Side-chain recognition between a minibinder and an SRPBCC family protein

Target, an SRPBCC family protein from Actinomycetes: MPTNTALSRSIAIDATPAKVFAFVADPHNLPLWAPGAVQSVEPSGDAWIFHNGADARRVTVRTSEEHGTVDLLFGEGPGVFTRVIPNGTGAEYQFTLFFPEGSPQDALDAQSTVIAEELTTVRTLCENQ

Starting minibinder: GLIELFKELIEKAEDPEKFFNLFLKVVYDYANGKFTEEDLEGLSEEEKEDILEILREAIKVISSPAELRFILLNVYDYFYKVVRRRRQ

Computed backbone of the complex, before any changes:
């Protein structure tokens, strides 16, 4: 398979890394900050079912509090990879996903804008709790 | 829904990589309000019928770029499975 195009964004959050990690590691919070992509979730054995409209998908949520990572694994395709990094007394939350090689630039730009809005929501919710 | 339609069509495709690229172009152009007759140029009648079916399903579920991401993550996983199976 060819190398995918990565789209990576990060945001500084004035909250402890532990608080940010607890928020983003809990899939129940996804509808609060990524409602366009995930409207509801439910546990399913050792994984989760993510709902978007009439569609449902079993997703493995892989976390490491030690490393601050929260990964969403979609089978054999690219996943969504995130990390909470200490940044002074606060945190930096990084969000990376992949698009097929040759994806149109305007589509990538639209996705980058959506991700930026989602990260701003994470910051708002973590700073105002 | 759109994801199940993708699975059905790519399993029947003679060239799954060509079909995957066609699917992506159609849904990207639709999601960004840029779908035109140019998207159909050079396609067989069967491919045009597949595109129309894809668009009928896409209209039901995609109203913004945010909704596209869930669909892409799903179809990309299935595309990997099909390509790997046919290469092995």
């Amino acid at each position: 398979m060819p190398t995918n195009t990565a789209l990576s964004r990060s945001i500084a959050i004035d909250a402890t890394p532990a608080k940010v990690f607890a928020f983003v590691a809990d899939p129940h919070n996804l509808p609060l900050w990524a409602p366009g992509a995930v409207q509801s979730v439910e546990p399913s054995g050792d994984a989760w079912i993510f709902h978007n409209g009439a569609d449902a998908r079993r997703v493995t949520v892989r976390t490491s509090e030690e490393h601050g990572t929260v990964d969403l694994l979609f089978g054999e395709g690219p996943g969504v990879f995130t990390r909470v990094i200490p940044n002074g007394t606060g945190a930096e939350y990084q969000f990376t996903l992949f698009f097929p090689e040759g994806s149109p630039q305007d589509a990538l730009d639209a996705q980058s804008t959506v991700i930026a809005e989602e990260l701003t929501t994470v910051r708002t919710l973590c700073e105002n709790q | 829904g759109l994801i199940e339609l993708f699975k059905e069509l790519i399993e029947k495709a003679e060239d799954p990589e060509k079909f995957f690229n066609l699917f992506l172009k159609v849904v990207y152009d639709y999601a960004n309000g840029k779908f035109t007759e140019e998207d159909l140029e050079g396609l067989s009648e069967e491919e045009k019928e597949d595109i129309l079916e894809i668009l009928r399903e896409a209209i039901k579920v995609i109203s913004s770029p945010a909704e596209l991401r869930f669909i892409l993550l799903n179809v990309y996983d299935y595309f990997y499975k099909v390509v790997r199976r046919r290469r092995q």

All structures and binding effects described here were predicted by computation, and none was measured.

1. The first step made Leu24Lys + Asp77Thr in the starting binder, the initial reference. Leu24, in helix 2, rested on target Pro100. Asp77, in helix 4, formed a salt bridge with target Arg57 and hydrogen bonds to the target backbone at Glu76 and Gly77. Following these mutations, predicted binding was far weaker, and the reference stood. The variant could not be placed reliably on the target, so the loss of either a nonpolar contact or a charge pair remained only a possible cause.

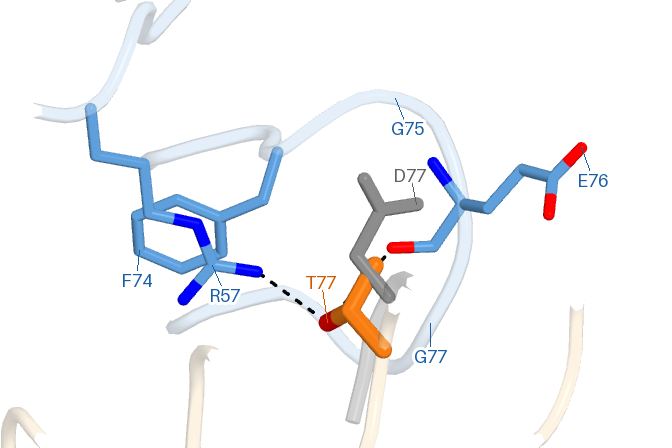
Asp77Thr beside target Arg57 and Phe74 to Gly77, with the old side chain gray, the new one orange and target residues blue. Only one of the repeated predictions is pictured each time, with dashes for its possible hydrogen bonds; the text counts only contacts that most of the models share.

2. Tyr76Met replaced a helix 4 ring that hydrogen-bonded to target Asn4 and lay against target Pro78 and Pro100. It greatly helped predicted binding, and the variant became the reference. Methionine gave up Asn4 but kept both prolines, suggesting that a flexible nonpolar chain fitted this patch better than a rigid phenol.

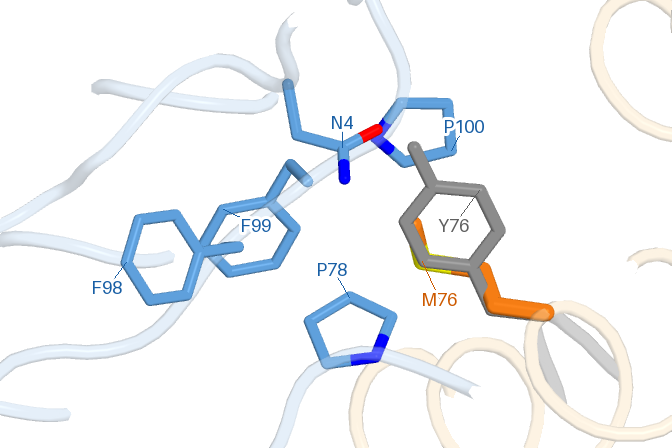
Tyr76Met with target Asn4, Pro78 and Pro100.

3. Leu52Ala + Phe79Tyr altered a helix 3 leucine without lasting target contact and a helix 4 ring that touched target Met1. The computed verdict was a roughly equivalent binder, and neither mutation was kept. Ala52 remained outside the interface, while Tyr79 met target Pro100, perhaps trading one contact for another of similar worth.

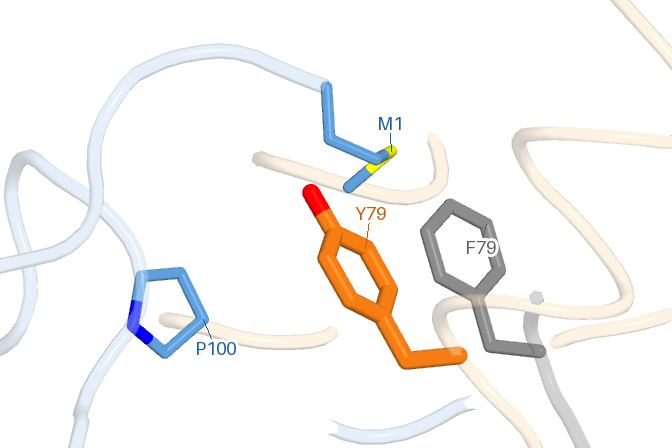
Phe79Tyr with target Met1 and Pro100.

4. Phe79Tyr was next made alone, adding a hydroxyl to the ring beside target Met1. The variant was expected to bind about as tightly as the reference, which was retained. Tyr79 again lay on target Pro100. Comparison with step 3 implied that Leu52Ala had also mattered little.

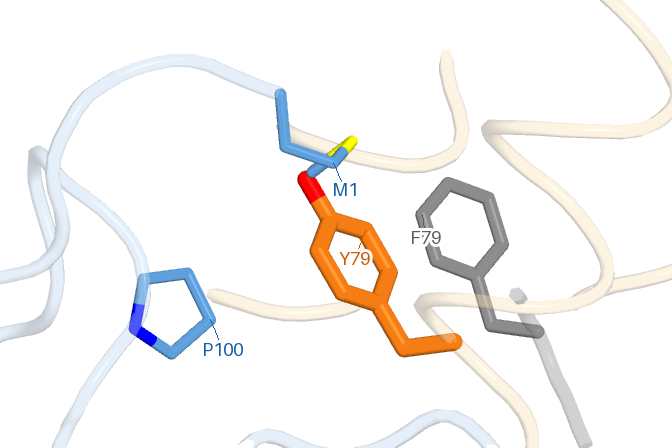
The Phe79Tyr site and target residues Met1 and Pro100.

5. Met76Tyr + Asp77Tyr changed the methionine on target Pro78 and Pro100 and the aspartate paired with target Arg57. The combination badly hurt predicted binding and was discarded. No dependable model of the complex emerged. Reversing step 2 could itself explain a large loss, so the cost of removing the acid could not be separated.

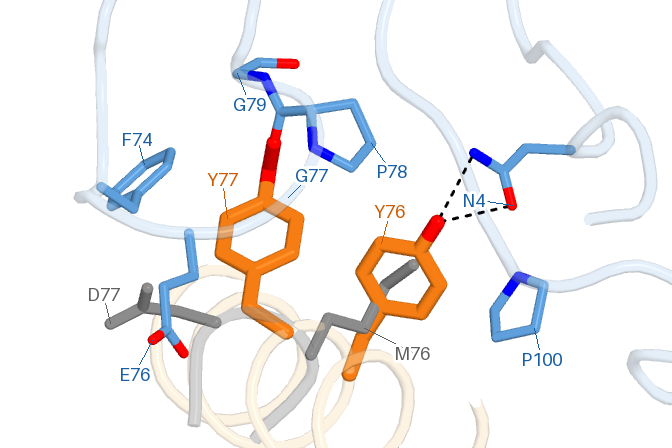
Met76Tyr + Asp77Tyr with target Asn4, Phe74, Glu76, Pro78 and Pro100.

6. Glu67Phe replaced a helix 4 acid that only grazed target Gly36 and Asn52. The predicted verdict was an impaired binder, and the reference stood. Phe67 leaned on Asn52 and made a main-chain hydrogen bond with Gly36. These added contacts did not explain the decline.

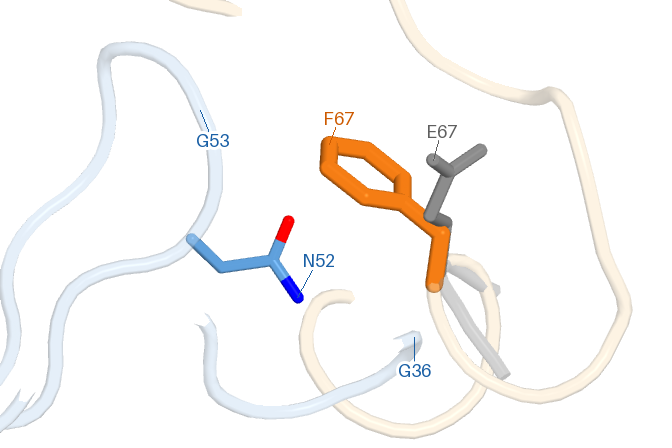
Glu67Phe with target Gly36, Asn52 and Gly53.

7. Asn74Tyr removed a helix 4 amide that hydrogen-bonded to target Arg57. After this mutation, the binder was predicted to hold the target far less tightly, and it was set aside. Tyr74 still touched the arginine but lacked the hydrogen bond. The compact amide probably offered a polar geometry that the long ring could not reproduce.

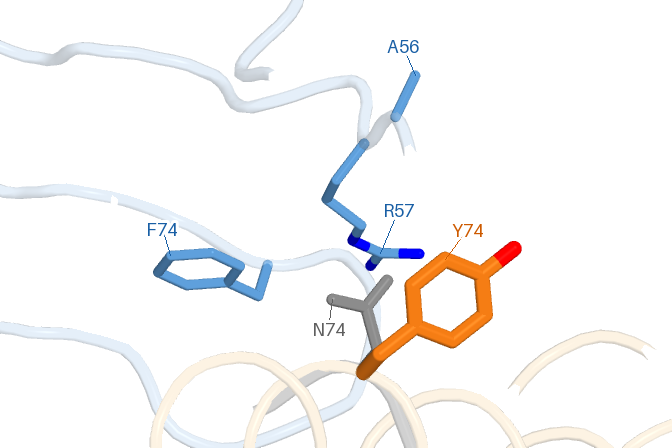
Asn74Tyr with target Ala56, Arg57 and Phe74.

8. In Ile3Asn + Pro65Phe, the helix 1 isoleucine had touched target Asp55, while the helix 4 proline had sat on target Ala110 with a backbone hydrogen bond to target Gln111. The pair severely harmed modelled binding and was dropped. The bound arrangement was too uncertain to interpret. Added polarity at position 3 or added bulk at position 65 could have been responsible.

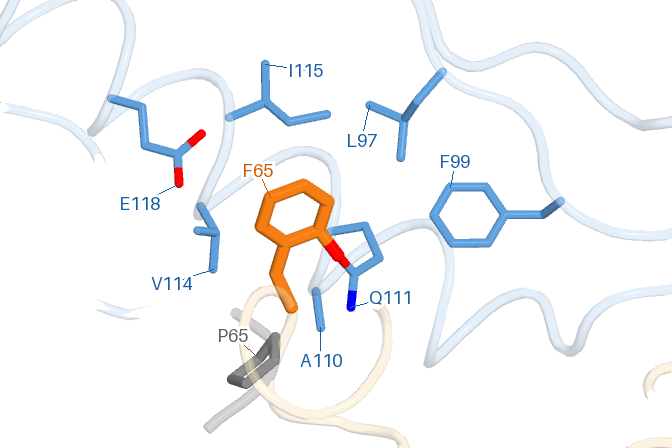
Pro65Phe with target Ala110, Gln111 and Val114.

9. Asn32Met + Lys34Glu changed a helix 2 amide that brushed target Asp106 and Ala107, and a loop lysine salt-bridged to that aspartate. The prediction was an approximately equivalent binder, leaving the reference unchanged. Met32 settled against target Asp106, Ala107 and Ala110, whereas Glu34 brought a like charge near Asp106. Better packing may have offset poorer electrostatics.

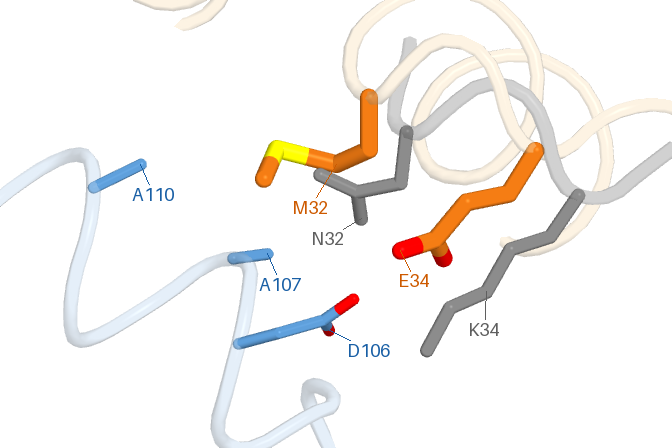
Asn32Met + Lys34Glu with target Asp106, Ala107 and Ala110.

10. Glu67Gln + Asn74Trp altered the acid that skimmed target Gly36 and Asn52 and the amide bonded to target Arg57. With both mutations, binding was expected to weaken, and neither was kept. Gln67 hydrogen-bonded to target Asn52, and Trp74 to the backbone of target Ala56. Like tyrosine, tryptophan lay on Arg57 without a hydrogen bond to it, a plausible cost that this pairing could not isolate.

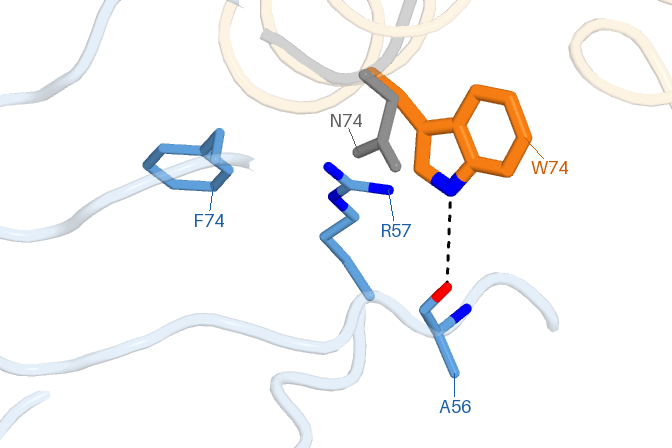
Asn74Trp with target Ala56, Arg57 and Phe74.

11. Leu68Ser + Arg84Tyr affected two helix 4 residues, a leucine in marginal contact with target Gln111 and an arginine salt-bridged to target Glu76. The change greatly hurt predicted binding and was rejected. Ser68 stayed marginal, and Tyr84 hardly reached the glutamate, although binder Met76 gained contact with target Phe99. The lost salt bridge was a likely contributor, and serine may also have destabilized the helix.

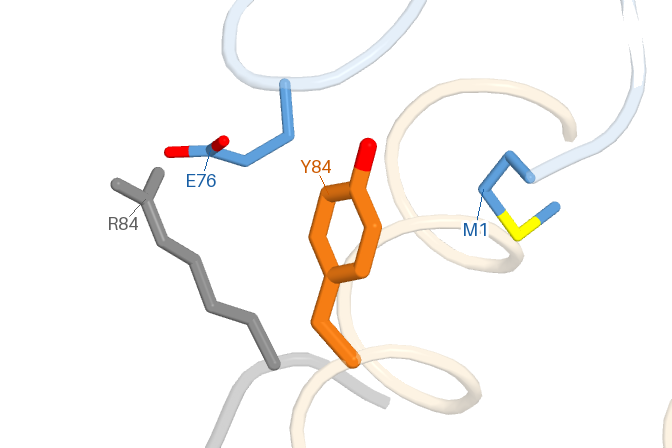
Arg84Tyr with target Met1 and Glu76.

12. Asp77Glu lengthened the acid that paired with target Arg57 and hydrogen-bonded to the backbone of target Glu76. The modelled verdict was a comparable binder, so aspartate stayed. Glu77 kept the salt bridge and lay along target Phe74 to Gly77, but the backbone bond disappeared, as did binder Tyr80's contact with target Glu76. Charge appeared to matter more than exact length.

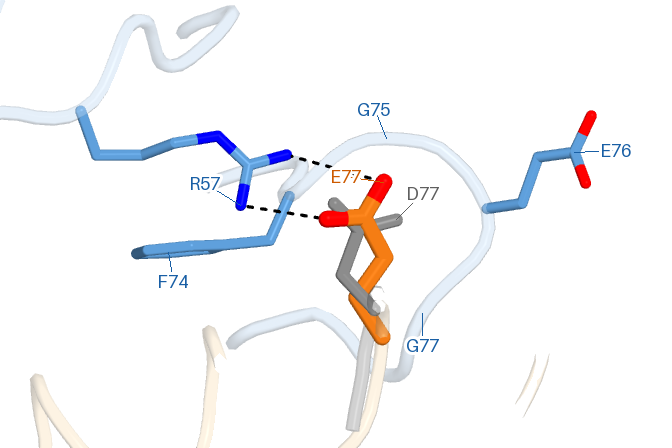
Asp77Glu with target Arg57 and Phe74 to Gly77.

13. Ile62Pro + Ala66Lys changed a loop residue with no persistent target partner and a helix 4 alanine on target Val114. Following these mutations, predicted affinity was about the same, and the reference remained. Pro62 found no partner either, and Lys66 still touched Val114, presumably through the nonpolar part of its side chain.

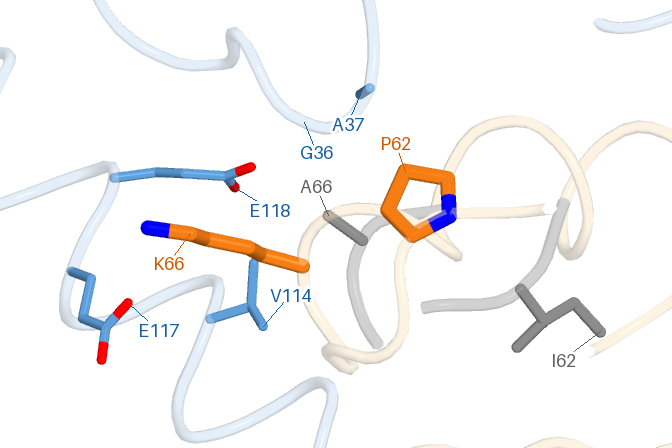
Ile62Pro + Ala66Lys with target Val114, Glu117 and Glu118.

14. Asn32Glu + Val61Lys replaced the amide lightly touching target Asp106 and Ala107 and a helix 3 valine with no regular target contact. The pair helped predicted binding and entered the reference. Lys61 formed a salt bridge with target Asp55 and hydrogen bonds to the side chain and backbone of target Asn52. Glu32 only grazed target Asp106 and Ala110. The contacts pointed toward the lysine, but neither mutation was tested alone.

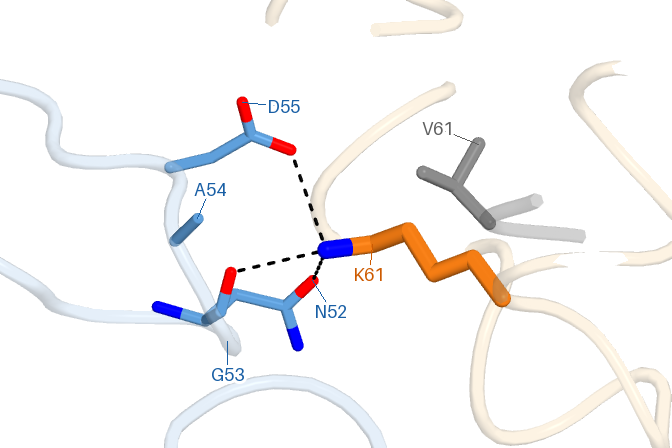
Val61Lys with target Asn52 to Asp55.

15. Phe79Tyr was made in this new reference, where the phenylalanine rested on target Pro100. The computed verdict was an improved binder, which became the reference. Tyr79 lay against target Met1, while binder Leu24 shifted from target Phe99 and Pro104 to Pro100. Binder Tyr28 left target Ala110 and hydrogen-bonded to target Ser103. Because the same mutation was neutral in step 4, its benefit seemed to depend on the step 14 mutations, perhaps through a reseating of helix 2.

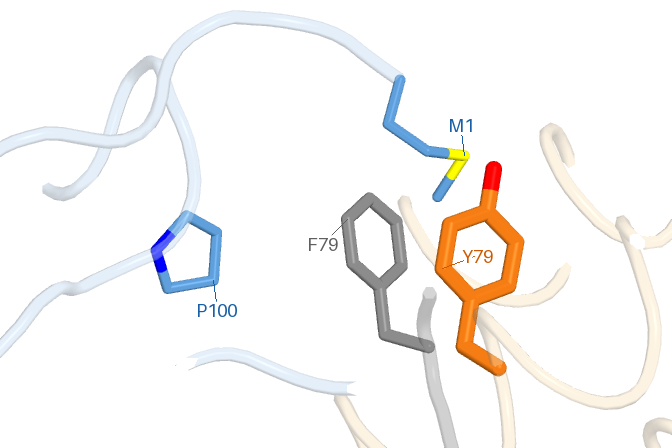
Phe79Tyr shown alongside target Met1 and Pro100.

16. Phe20Val + Glu32Phe altered helix 2. Phe20 had made glancing contact with target Pro100, and Glu32, though close to the like charge of target Asp106, now hydrogen-bonded to the backbone of target Ala107. The variant was predicted to bind far less tightly and was discarded. Val20 touched Pro100 and Phe32 met target Ala110, but the Ala107 bond vanished. Binder Tyr28 and Ile3 also lost target Ser103 and Asp55, respectively, and binder Glu17 approached target Glu101. Such scattered changes suggested a shifted binder, which either mutation might have caused.

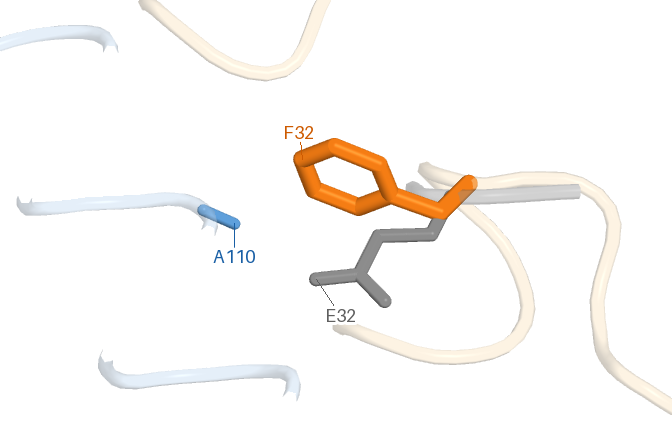
Glu32Phe with target Ala110, the old binder superimposed on the new pose.

17. Arg69Tyr replaced a helix 4 arginine that lay on target Leu97 and formed a salt bridge with target Glu118. It hurt predicted binding and was not kept. Tyr69 contacted target Leu97, Phe98, Phe99 and Gln111 and hydrogen-bonded to the Phe98 backbone. These gains apparently did not repay the loss of the salt bridge and of helix 2 contacts with target Ser103 and Ala107.

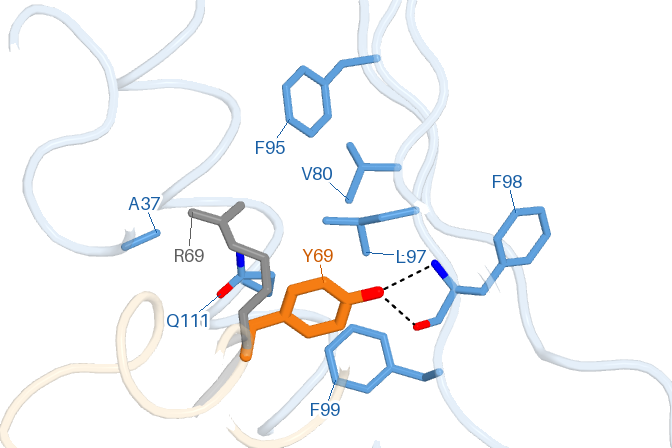
Arg69Tyr with target Leu97, Phe98, Phe99 and Gln111.

The best design overall came from step 15 and carried Asn32Glu + Val61Lys + Tyr76Met + Phe79Tyr. It was predicted to bind far better than the starting design, through a confidently modelled interface.

Final minibinder: GLIELFKELIEKAEDPEKFFNLFLKVVYDYAEGKFTEEDLEGLSEEEKEDILEILREAIKKISSPAELRFILLNVMDYYYKVVRRRRQ

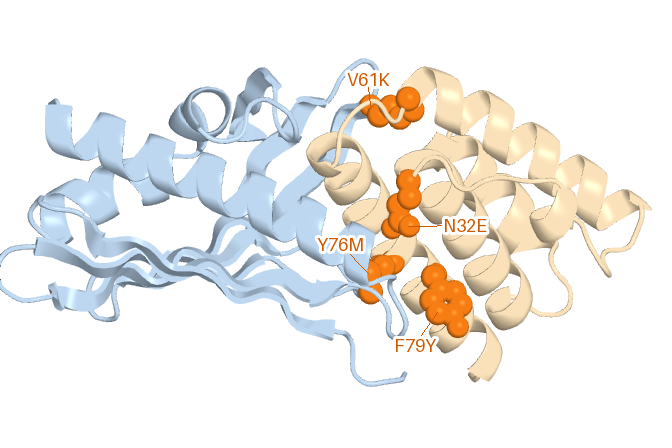
The final complex, with the target pale blue, the binder pale orange and side chains that differ from the start as orange spheres.

For this target, the predictions favored an interface carried by binder helix 4, with complementary polar groups along its length. These were Arg69 opposite target Glu118, Arg84 opposite target Glu76, and a small amide at 74 plus either acid at 77 opposite target Arg57. The target's Pro78 and Pro100 patch favored methionine over tyrosine at binder position 76. Binder Phe70, Leu72, Leu73 and Tyr80 supplied further packing but were never varied.

Around this core, the predictions favored Lys61, facing target Asn52 and Asp55, together with Glu32. In that setting they also favored Tyr79, with helix 2 seated on target Pro100, Ser103 and Ala107. They disfavored the aromatic replacements tried at binder positions 67, 69 and 74, and more generally the exchange of an existing salt bridge or hydrogen bond for bulk, even when the larger side chain touched more of the target.